Student: The target is TsaE, a tRNA threonylcarbamoyladenosine biosynthesis protein from Flavobacteriales: MATLTELGRWSMQGLESLPEVARALGEALPHGGVVAIHGAMGAGKTTLVRQLLASWNVEEEGASPTFGLVHHHAVHREGGVQEVRHMDLYRLENEEEAERSGIAEMLTDGALNLVEWPERIPGLMPDDAWLIEMKVEADDSRTCILSQLRG

The starting design is a minibinder of 92 residues: SPKTPMELVEEAEEEVWEALEENDADRAVDILEEYAEELVERGFKFWAGIAYQNVKNSTVSQYVAEHGDEIEFDVDELLERLQEVFWRVINQ

Predicted complex (target, then binder):
């Protein structure tokens, strides 16, 4: 029976707390598959990704040749050097573009994909994607929640 | 064209907020059920999870923080019912 499992929750008074949250997330996240990063513009999503990559001792920021929608990284995690992709889909025109550009294949090829703006590819999101929610609270603090539908 | 999964999530949040303004916890539960069912039927189970999370962690939480002294329903009971409905829908 499937259950939406909350795997972690962090409260932050400001973005200066993101490195600590990213370190905790980096220990919890899988070595492959899809991690959706959902939240309003300005919530800190891109900063969180940068801190997460830093927590994995990213070797060098590589730029994707596809107008910067997909950025390829080599990171150092338990098990050795691994490929991690950062996809910022804010400016993706439609899901057909994602299919034509190879994003659909990347989501399923075993590498870890950190996906900002997953709502741009709703049909490509696997049911069991990991979810990081970034919320800005009324007092300008942030809440970060890690969850996954498991069953 | 049909509404996108995110449009359905946003509508669920808006309609739940309106139900809470009317102290209608039963309707709030029905709203989540209806939107989650549509999302699941269309193959968007991940987004049904988003709808549930947003209703629970944003819509209800914010309403209670802003209007807690006007609430006539049991908030813990509402949260339990939302969880039960979501579990039933996701496991159909």
């Amino acid at each position: 029976m499937a259950t939406l499992t909350e795997l972690g929750r962090w409260s932050m008074q400001g973005l200066e707390s993101l490195p600590e949250v990213a370190r905790a997330l980096g220990e919890a996240l899988p070595h492959g598959g899809v991690v959706a990063i959902h939240g309003a513009m300005g919530a800190g999503k891109t900063t969180l990704v940068r801190q997460l990559l830093a927590s994995w001792n990213v070797e060098e920021e590589g730029a994707s040749p596809t107008f910067g929608l997909v950025h390829h990284h080599a990171v150092h995690r338990e098990g050795g050097v691994q490929e991690v992709r950062h996809m910022d889909l804010y400016r993706l025109e439609n899901e057909e573009e994602a299919e034509r550009s190879g994003i659909a294949e990347m989501l399923t090829d075993g590498a870890l994909n950190l996906v900002e703006w997953p709502e741009r590819i709703p049909g490509l999101m696997p049911d069991d994607a990991w979810l990081i929610e970034m919320k800005v609270e009324a007092d300008d603090s942030r809440t970060c929640i890690l969850s996954q539908l498991r069953g | 064209s049909p509404k996108t999964p995110m449009e359905l999530v946003e509508e669920a949040e808006e309609e739940v907020w309106e139900a809470l303004e009317e102290n209608d916890a039963d309707r709030a539960v029905d709203i989540l059920e209806e939107y989650a069912e549509e999302l699941v039927e269309r193959g968007f189970k991940f987004w049904a999870g988003i709808a549930y999370q947003n209703v629970k962690n944003s819509t209800v939480s914010q309403y209670v923080a802003e209007h807690g002294d006007e609430i006539e329903f049991d908030v813990d009971e509402l949260l339990e019912r939302l969880q039960e409905v979501f579990w039933r829908v996701i496991n159909q």

What is the site like?

Tutor: The target's strands offer hydrophobic side chains such as Leu4, Leu131 and Leu149 alongside polar ones such as His38, Glu133 and Lys135. The site also takes in its N-terminus, a helical stretch around Pro122 and the loop holding Met125 and Asp127. The binder meets it mainly with helices 3 and 4. All structures and binding changes here are computed rather than measured, and reflect how a prediction model rates each mutant's interface.

Student: What does the binder replacement K45Y do?

Tutor: It gives a predicted loss. In the parent, meaning the best design so far, Lys45 on helix 3 lies against the target's Asp127 and Leu149. Tyrosine puts a bulky, uncharged ring beside that aspartate, which may suit it less, but the mutant cannot be placed reliably on the target, so its contacts are unknown.

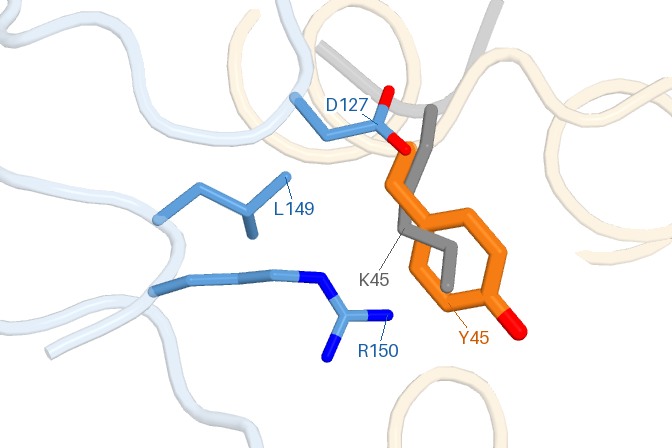
K45Y near target Asp127, Leu149 and Arg150, with the old side chain gray, the new one orange and target residues blue. Throughout, dashed lines are the polar contacts of just the one model drawn; only those that persist from model to model count as bonds in the text.

Student: And N91S, on helix 4?

Tutor: Predicted affinity decreases. Asn91 touches the target's Met1 and Ala2 and hydrogen bonds to the Ala2 backbone. Serine may be too short to do both jobs, though there is no trustworthy model of this complex to check.

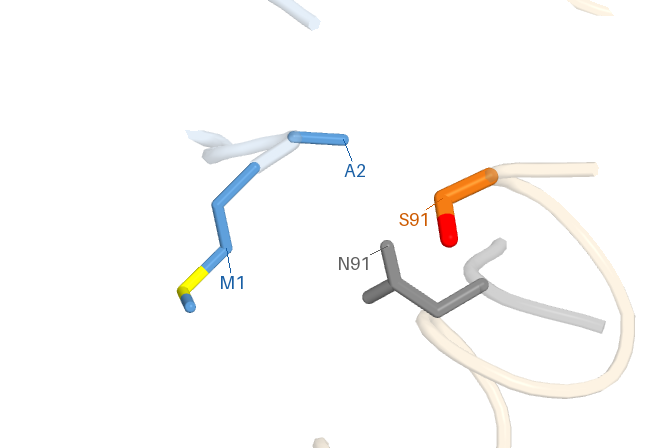
N91S beside target Met1 and Ala2.

Student: What about a longer side chain there, N91M?

Tutor: That is also a poorer predicted binder, with no well-defined placement. Methionine has reach but lacks asparagine's amide, so I would infer that the hydrogen bond to the target's backbone matters.

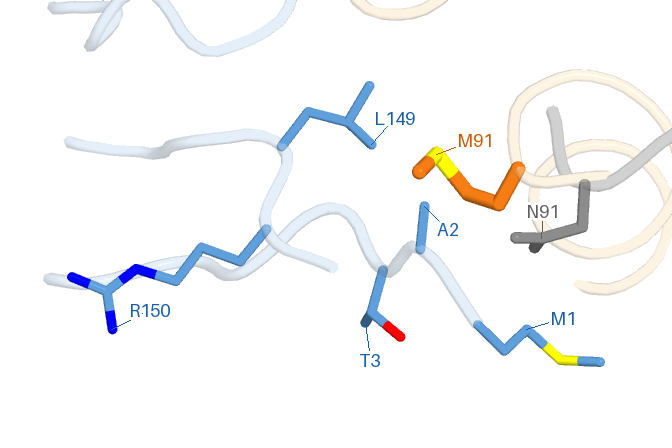
N91M overlaid on the parent's pose, with target Met1, Ala2, Thr3 and Leu149.

Student: How does F46R fare?

Tutor: It brings a large predicted loss. Phe46 on helix 3 rests in a hydrophobic patch made by the target's Ala36, Met125, Ala129 and Leu131. The mutant's binding mode is uncertain, but arginine would presumably give up the ring's packing and push a charge into nonpolar surroundings.

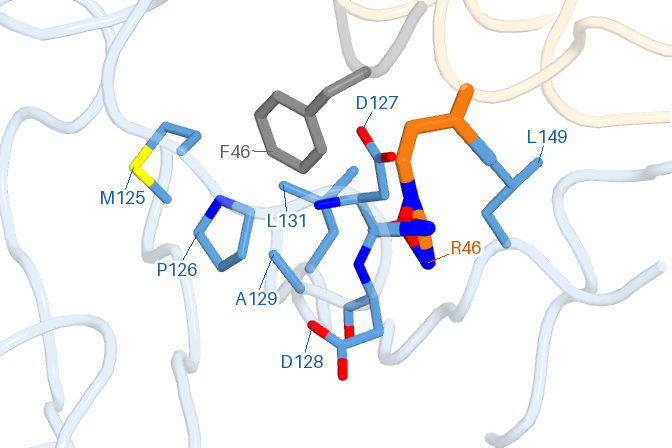
F46R among target residues including Met125, Asp127, Ala129 and Leu131.

Student: K45R keeps the charge. What happens?

Tutor: It is predicted to be harmful in this parent. Arginine looks a reasonable substitute for lysine beside the target's Asp127 and Leu149, yet no dependable complex emerges. The contacts do not explain this result.

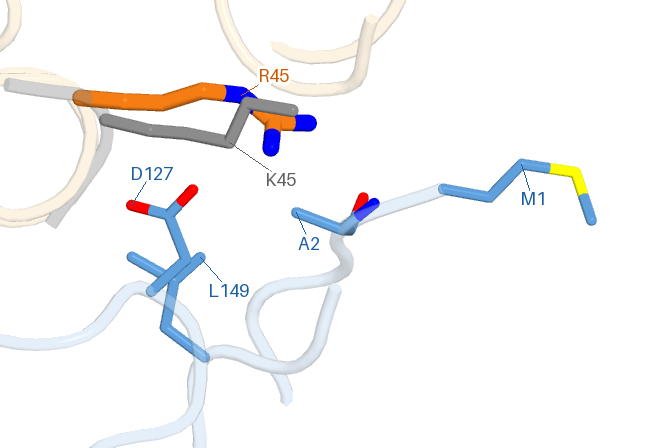
K45R with target Met1, Ala2, Asp127 and Leu149.

Student: And I50L, on helix 3?

Tutor: Predicted affinity increases greatly, and this mutant becomes the parent. Ile50 contacts the target's Leu131, whereas Leu50 reaches His38 as well. The two side chains are the same size, but leucine branches farther from the backbone and generally suits helices better, so shape is a plausible cause. The gain comes even though binder Phe86 loses contact with target Leu4.

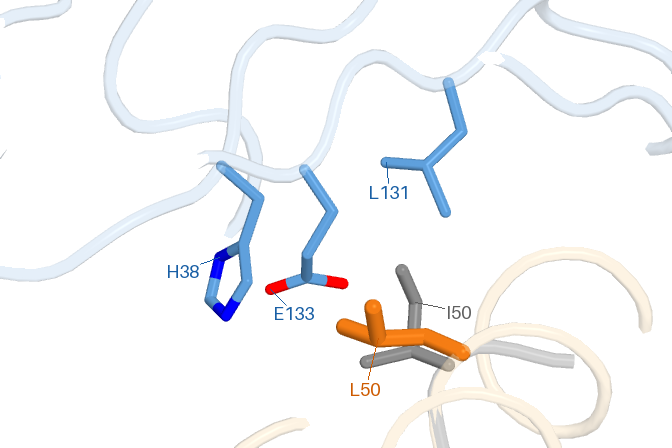
I50L next to target His38, Leu131 and Glu133.

Student: With Leu50 in place, what does Y52E do?

Tutor: It makes a much poorer predicted binder. Tyr52 on helix 3 leans on the target's Leu4, while glutamate only grazes it. A carboxylate is probably a poor substitute for a broad ring over that hydrophobic side chain.

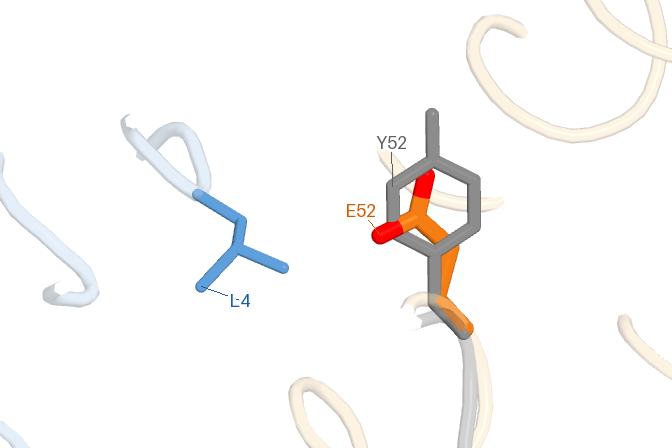
Y52E beside target Leu4.

Student: What about N57S, farther along that helix?

Tutor: It is predicted to be harmless here, but brings no gain, so the parent keeps asparagine. Asn57 hydrogen bonds to the target's Arg9, has a backbone hydrogen bond with Lys135 and touches Ile145. Serine retains only the Arg9 bond, which suggests that this parent can spare the others.

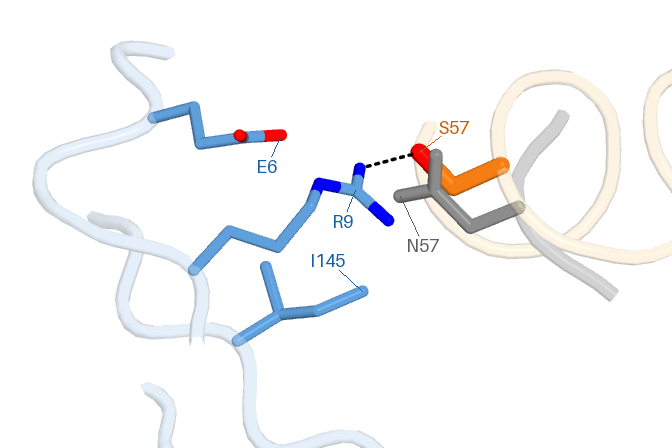
N57S with target Glu6, Arg9 and Ile145.

Student: How does Y52R compare with the parent?

Tutor: Predicted affinity decreases sharply, and the mutant has no clear position on the target. Both charges now fare badly in place of tyrosine, which points to the loss of its packing against target Leu4 more than to the sign of the charge.

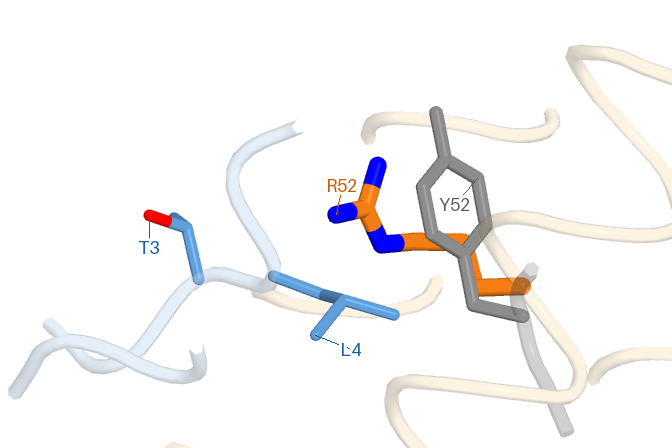
Y52R near target Thr3 and Leu4.

Student: What does N91S do now that the parent has Leu50?

Tutor: The predicted loss is large. Asn91 still holds the target's Met1 and Ala2, including the backbone hydrogen bond, and serine again leaves the complex uncertain. The leucine on helix 3 apparently cannot make up for this contact on helix 4.

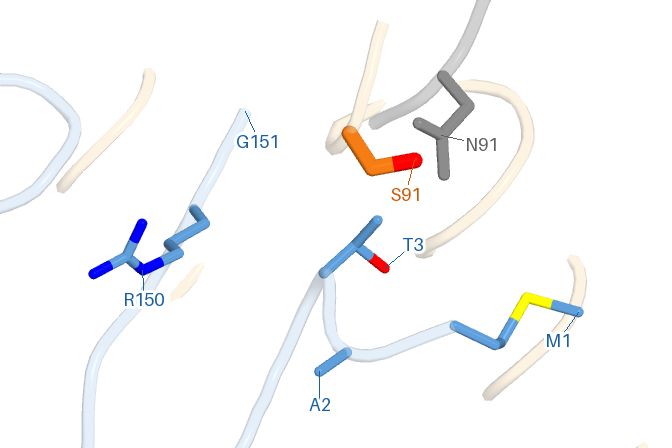
N91S with target Met1, Ala2, Thr3, Arg150 and Gly151.

Student: And an aromatic replacement, N91Y?

Tutor: That is predicted to be very harmful too, and yields no reliable structure. Tyrosine can hydrogen bond, but its hydroxyl sits far beyond where the amide would be. Together with serine and methionine, it suggests that the target's N-terminus suits asparagine's particular combination of length and polarity.

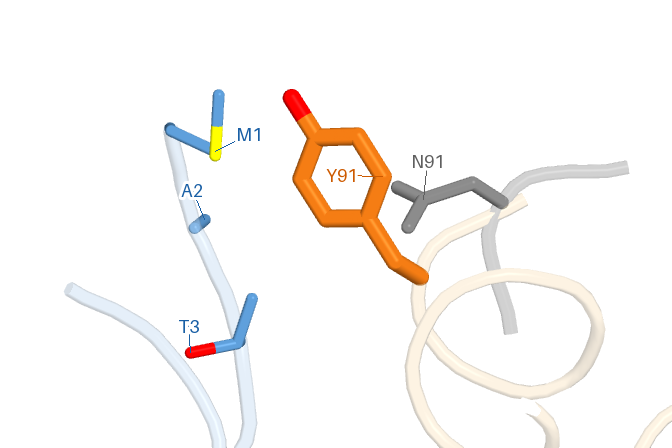
N91Y beside target Met1, Ala2 and Thr3.

Student: What comes of Q62D?

Tutor: A predicted gain, so it joins Leu50 in the parent. Gln62 on helix 3 has no consistent partner on the target, while Asp62 forms a salt bridge with target Lys135. It also lies near the target's negatively charged Glu137, but the attraction seems to outweigh that repulsion. Elsewhere, binder Gln53 picks up contact with target Leu4.

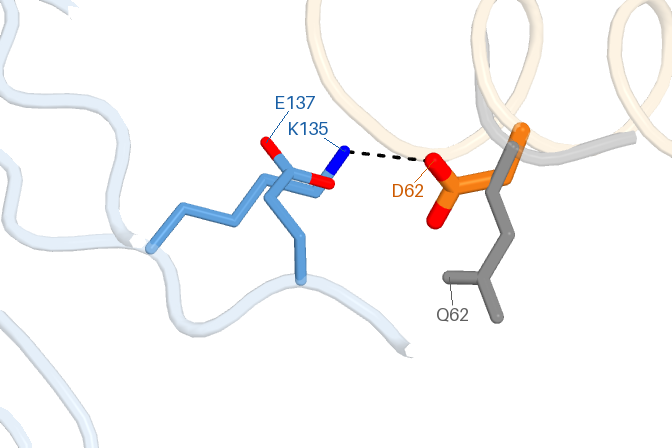
Q62D with target Lys135 and Glu137.

Student: How about Q53A?

Tutor: This mutant is a better predicted binder and becomes the parent. Gln53 on helix 3 touches the target's Leu4 and hydrogen bonds to Ser147, whereas alanine just brushes Leu4, Leu131 and Glu133. However, binder Asn57 gains a hydrogen bond to target Glu133, and binder Phe86 and Ile90 gain contacts with target Leu149 and Ala2, respectively. The smaller side chain may let the surrounding surfaces settle together, which could be worth more than its own hydrogen bond.

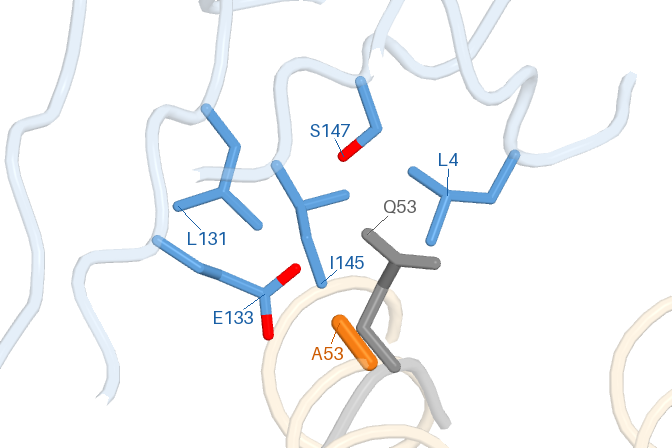
Q53A among target Leu4, Leu131, Glu133, Ile145 and Ser147.

Student: What is the effect of W47K?

Tutor: Predicted affinity decreases steeply. Trp47 on helix 3 spreads across the target's Pro118, Glu119, Pro122 and Met125 and hydrogen bonds to the Pro122 backbone. The lysine mutant has no settled binding mode. Aromatic rings stack well against prolines, and any attraction between lysine and Glu119 is unlikely to replace that broad contact.

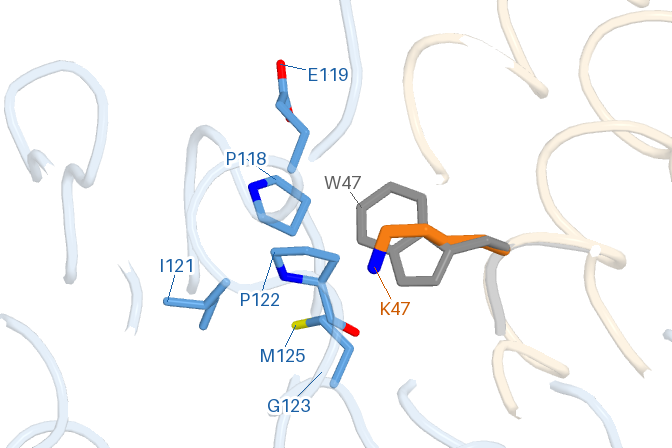
W47K overlaid on the parent's pose, with target Pro118, Glu119, Pro122 and Met125.

Student: And F44M, in the loop before helix 3?

Tutor: Predicted affinity is essentially unchanged, and Phe44 stays. Either side chain lies against the target's Pro122, so a flexible hydrophobic group seems to serve about as well as a ring here.

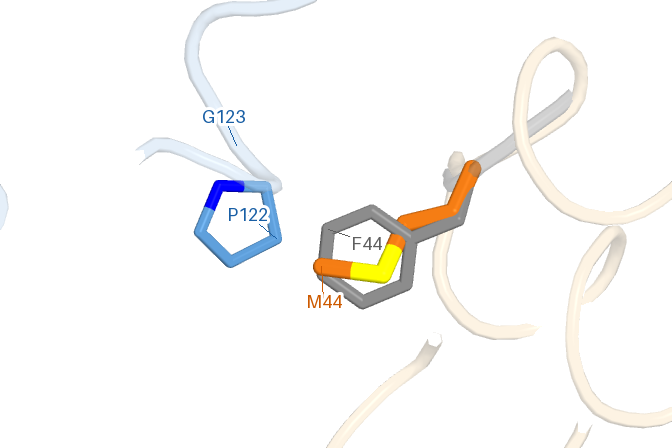
F44M beside target Pro122 and Gly123.

Student: What does Y52K do in this parent?

Tutor: It is a far poorer predicted binder, with no dependable arrangement on the target. Like glutamate and arginine, lysine probably cannot cover target Leu4 as the tyrosine ring does, despite its long carbon chain.

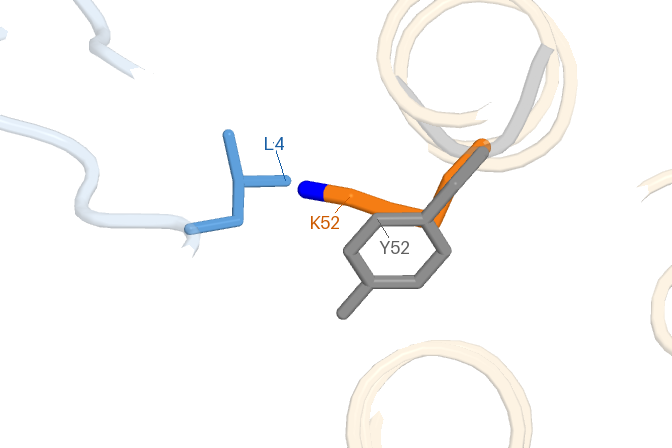
Y52K next to target Leu4.

Student: How does K45R fare in the current parent?

Tutor: This time it is predicted to be harmless, though not helpful, and Lys45 is kept. Lysine here touches only the target's Asp127, while arginine forms a salt bridge with it and also reaches Leu149. Extra contacts therefore need not bring a predicted gain. Given the loss in the starting design, the effect of this replacement appears to depend on the rest of the interface.

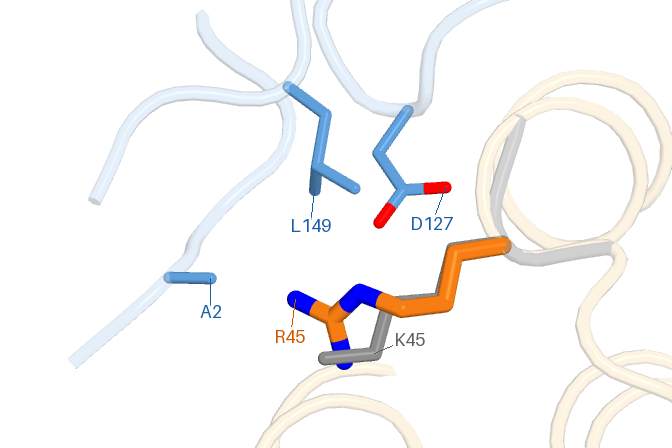
K45R with target Ala2, Asp127 and Leu149.

Student: And N57S in this same parent?

Tutor: Now it gives a predicted loss, so Asn57 remains. Serine keeps the hydrogen bond to target Glu133 and the backbone bond with Lys135, but loses the Arg9 bond and the Ile145 contact. Binder Lys56 also ceases to sit near the like-charged target Arg9, evidently without enough benefit to compensate. Asparagine may matter more once it links Arg9 and Glu133 together, since serine bonds to only one of them in either parent.

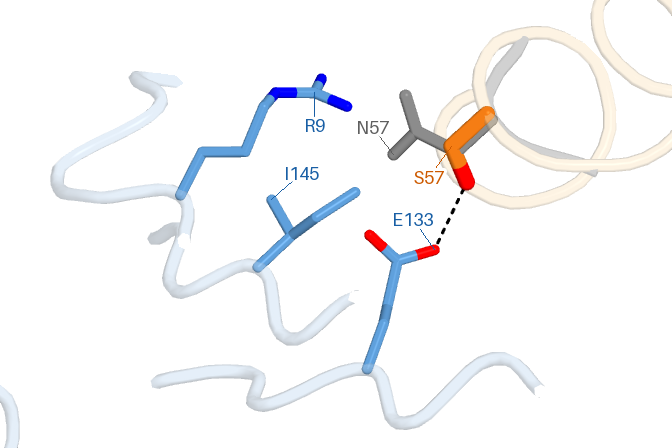
N57S near target Arg9, Glu133 and Ile145.

Student: Which design ranks best overall?

Tutor: The one carrying I50L, Q62D and Q53A: SPKTPMELVEEAEEEVWEALEENDADRAVDILEEYAEELVERGFKFWAGLAYANVKNSTVSDYVAEHGDEIEFDVDELLERLQEVFWRVINQ

It is a far better predicted binder than the start, and its interface is modelled with confidence.

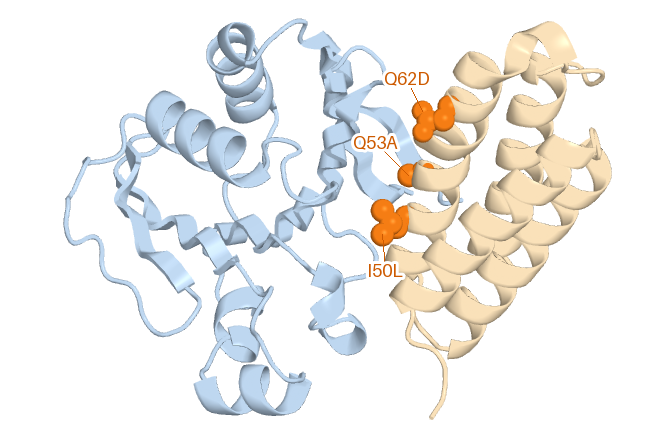
The whole final complex, with the target pale blue, the binder pale orange and the side chains that differ from the start as orange spheres.

Student: So what does this target want from a binder?

Tutor: The predictions favor a hydrophobic core of contacts from helix 3: Phe46 in the patch around target Met125 and Leu131, Trp47 over target Pro118 and Pro122, Leu50 against target His38 and Leu131, and Tyr52 on target Leu4. Binder position 53 does better with a small alanine than with glutamine, and position 44 accepts phenylalanine or methionine.

Around that core, they favor well-placed polar groups: Asn57 between target Arg9 and Glu133, Asp62 paired with target Lys135, and Asn91 bonded to the backbone of target Ala2. Position 45 suits lysine beside target Asp127, with arginine tolerated in the final design.

They argue against the charged replacements tried at binder positions 46, 47 and 52, tyrosine at 45, and serine, methionine or tyrosine at 91. Serine at 57 is also best avoided in the final design, since a replacement predicted to be harmless in one parent can be harmful in another.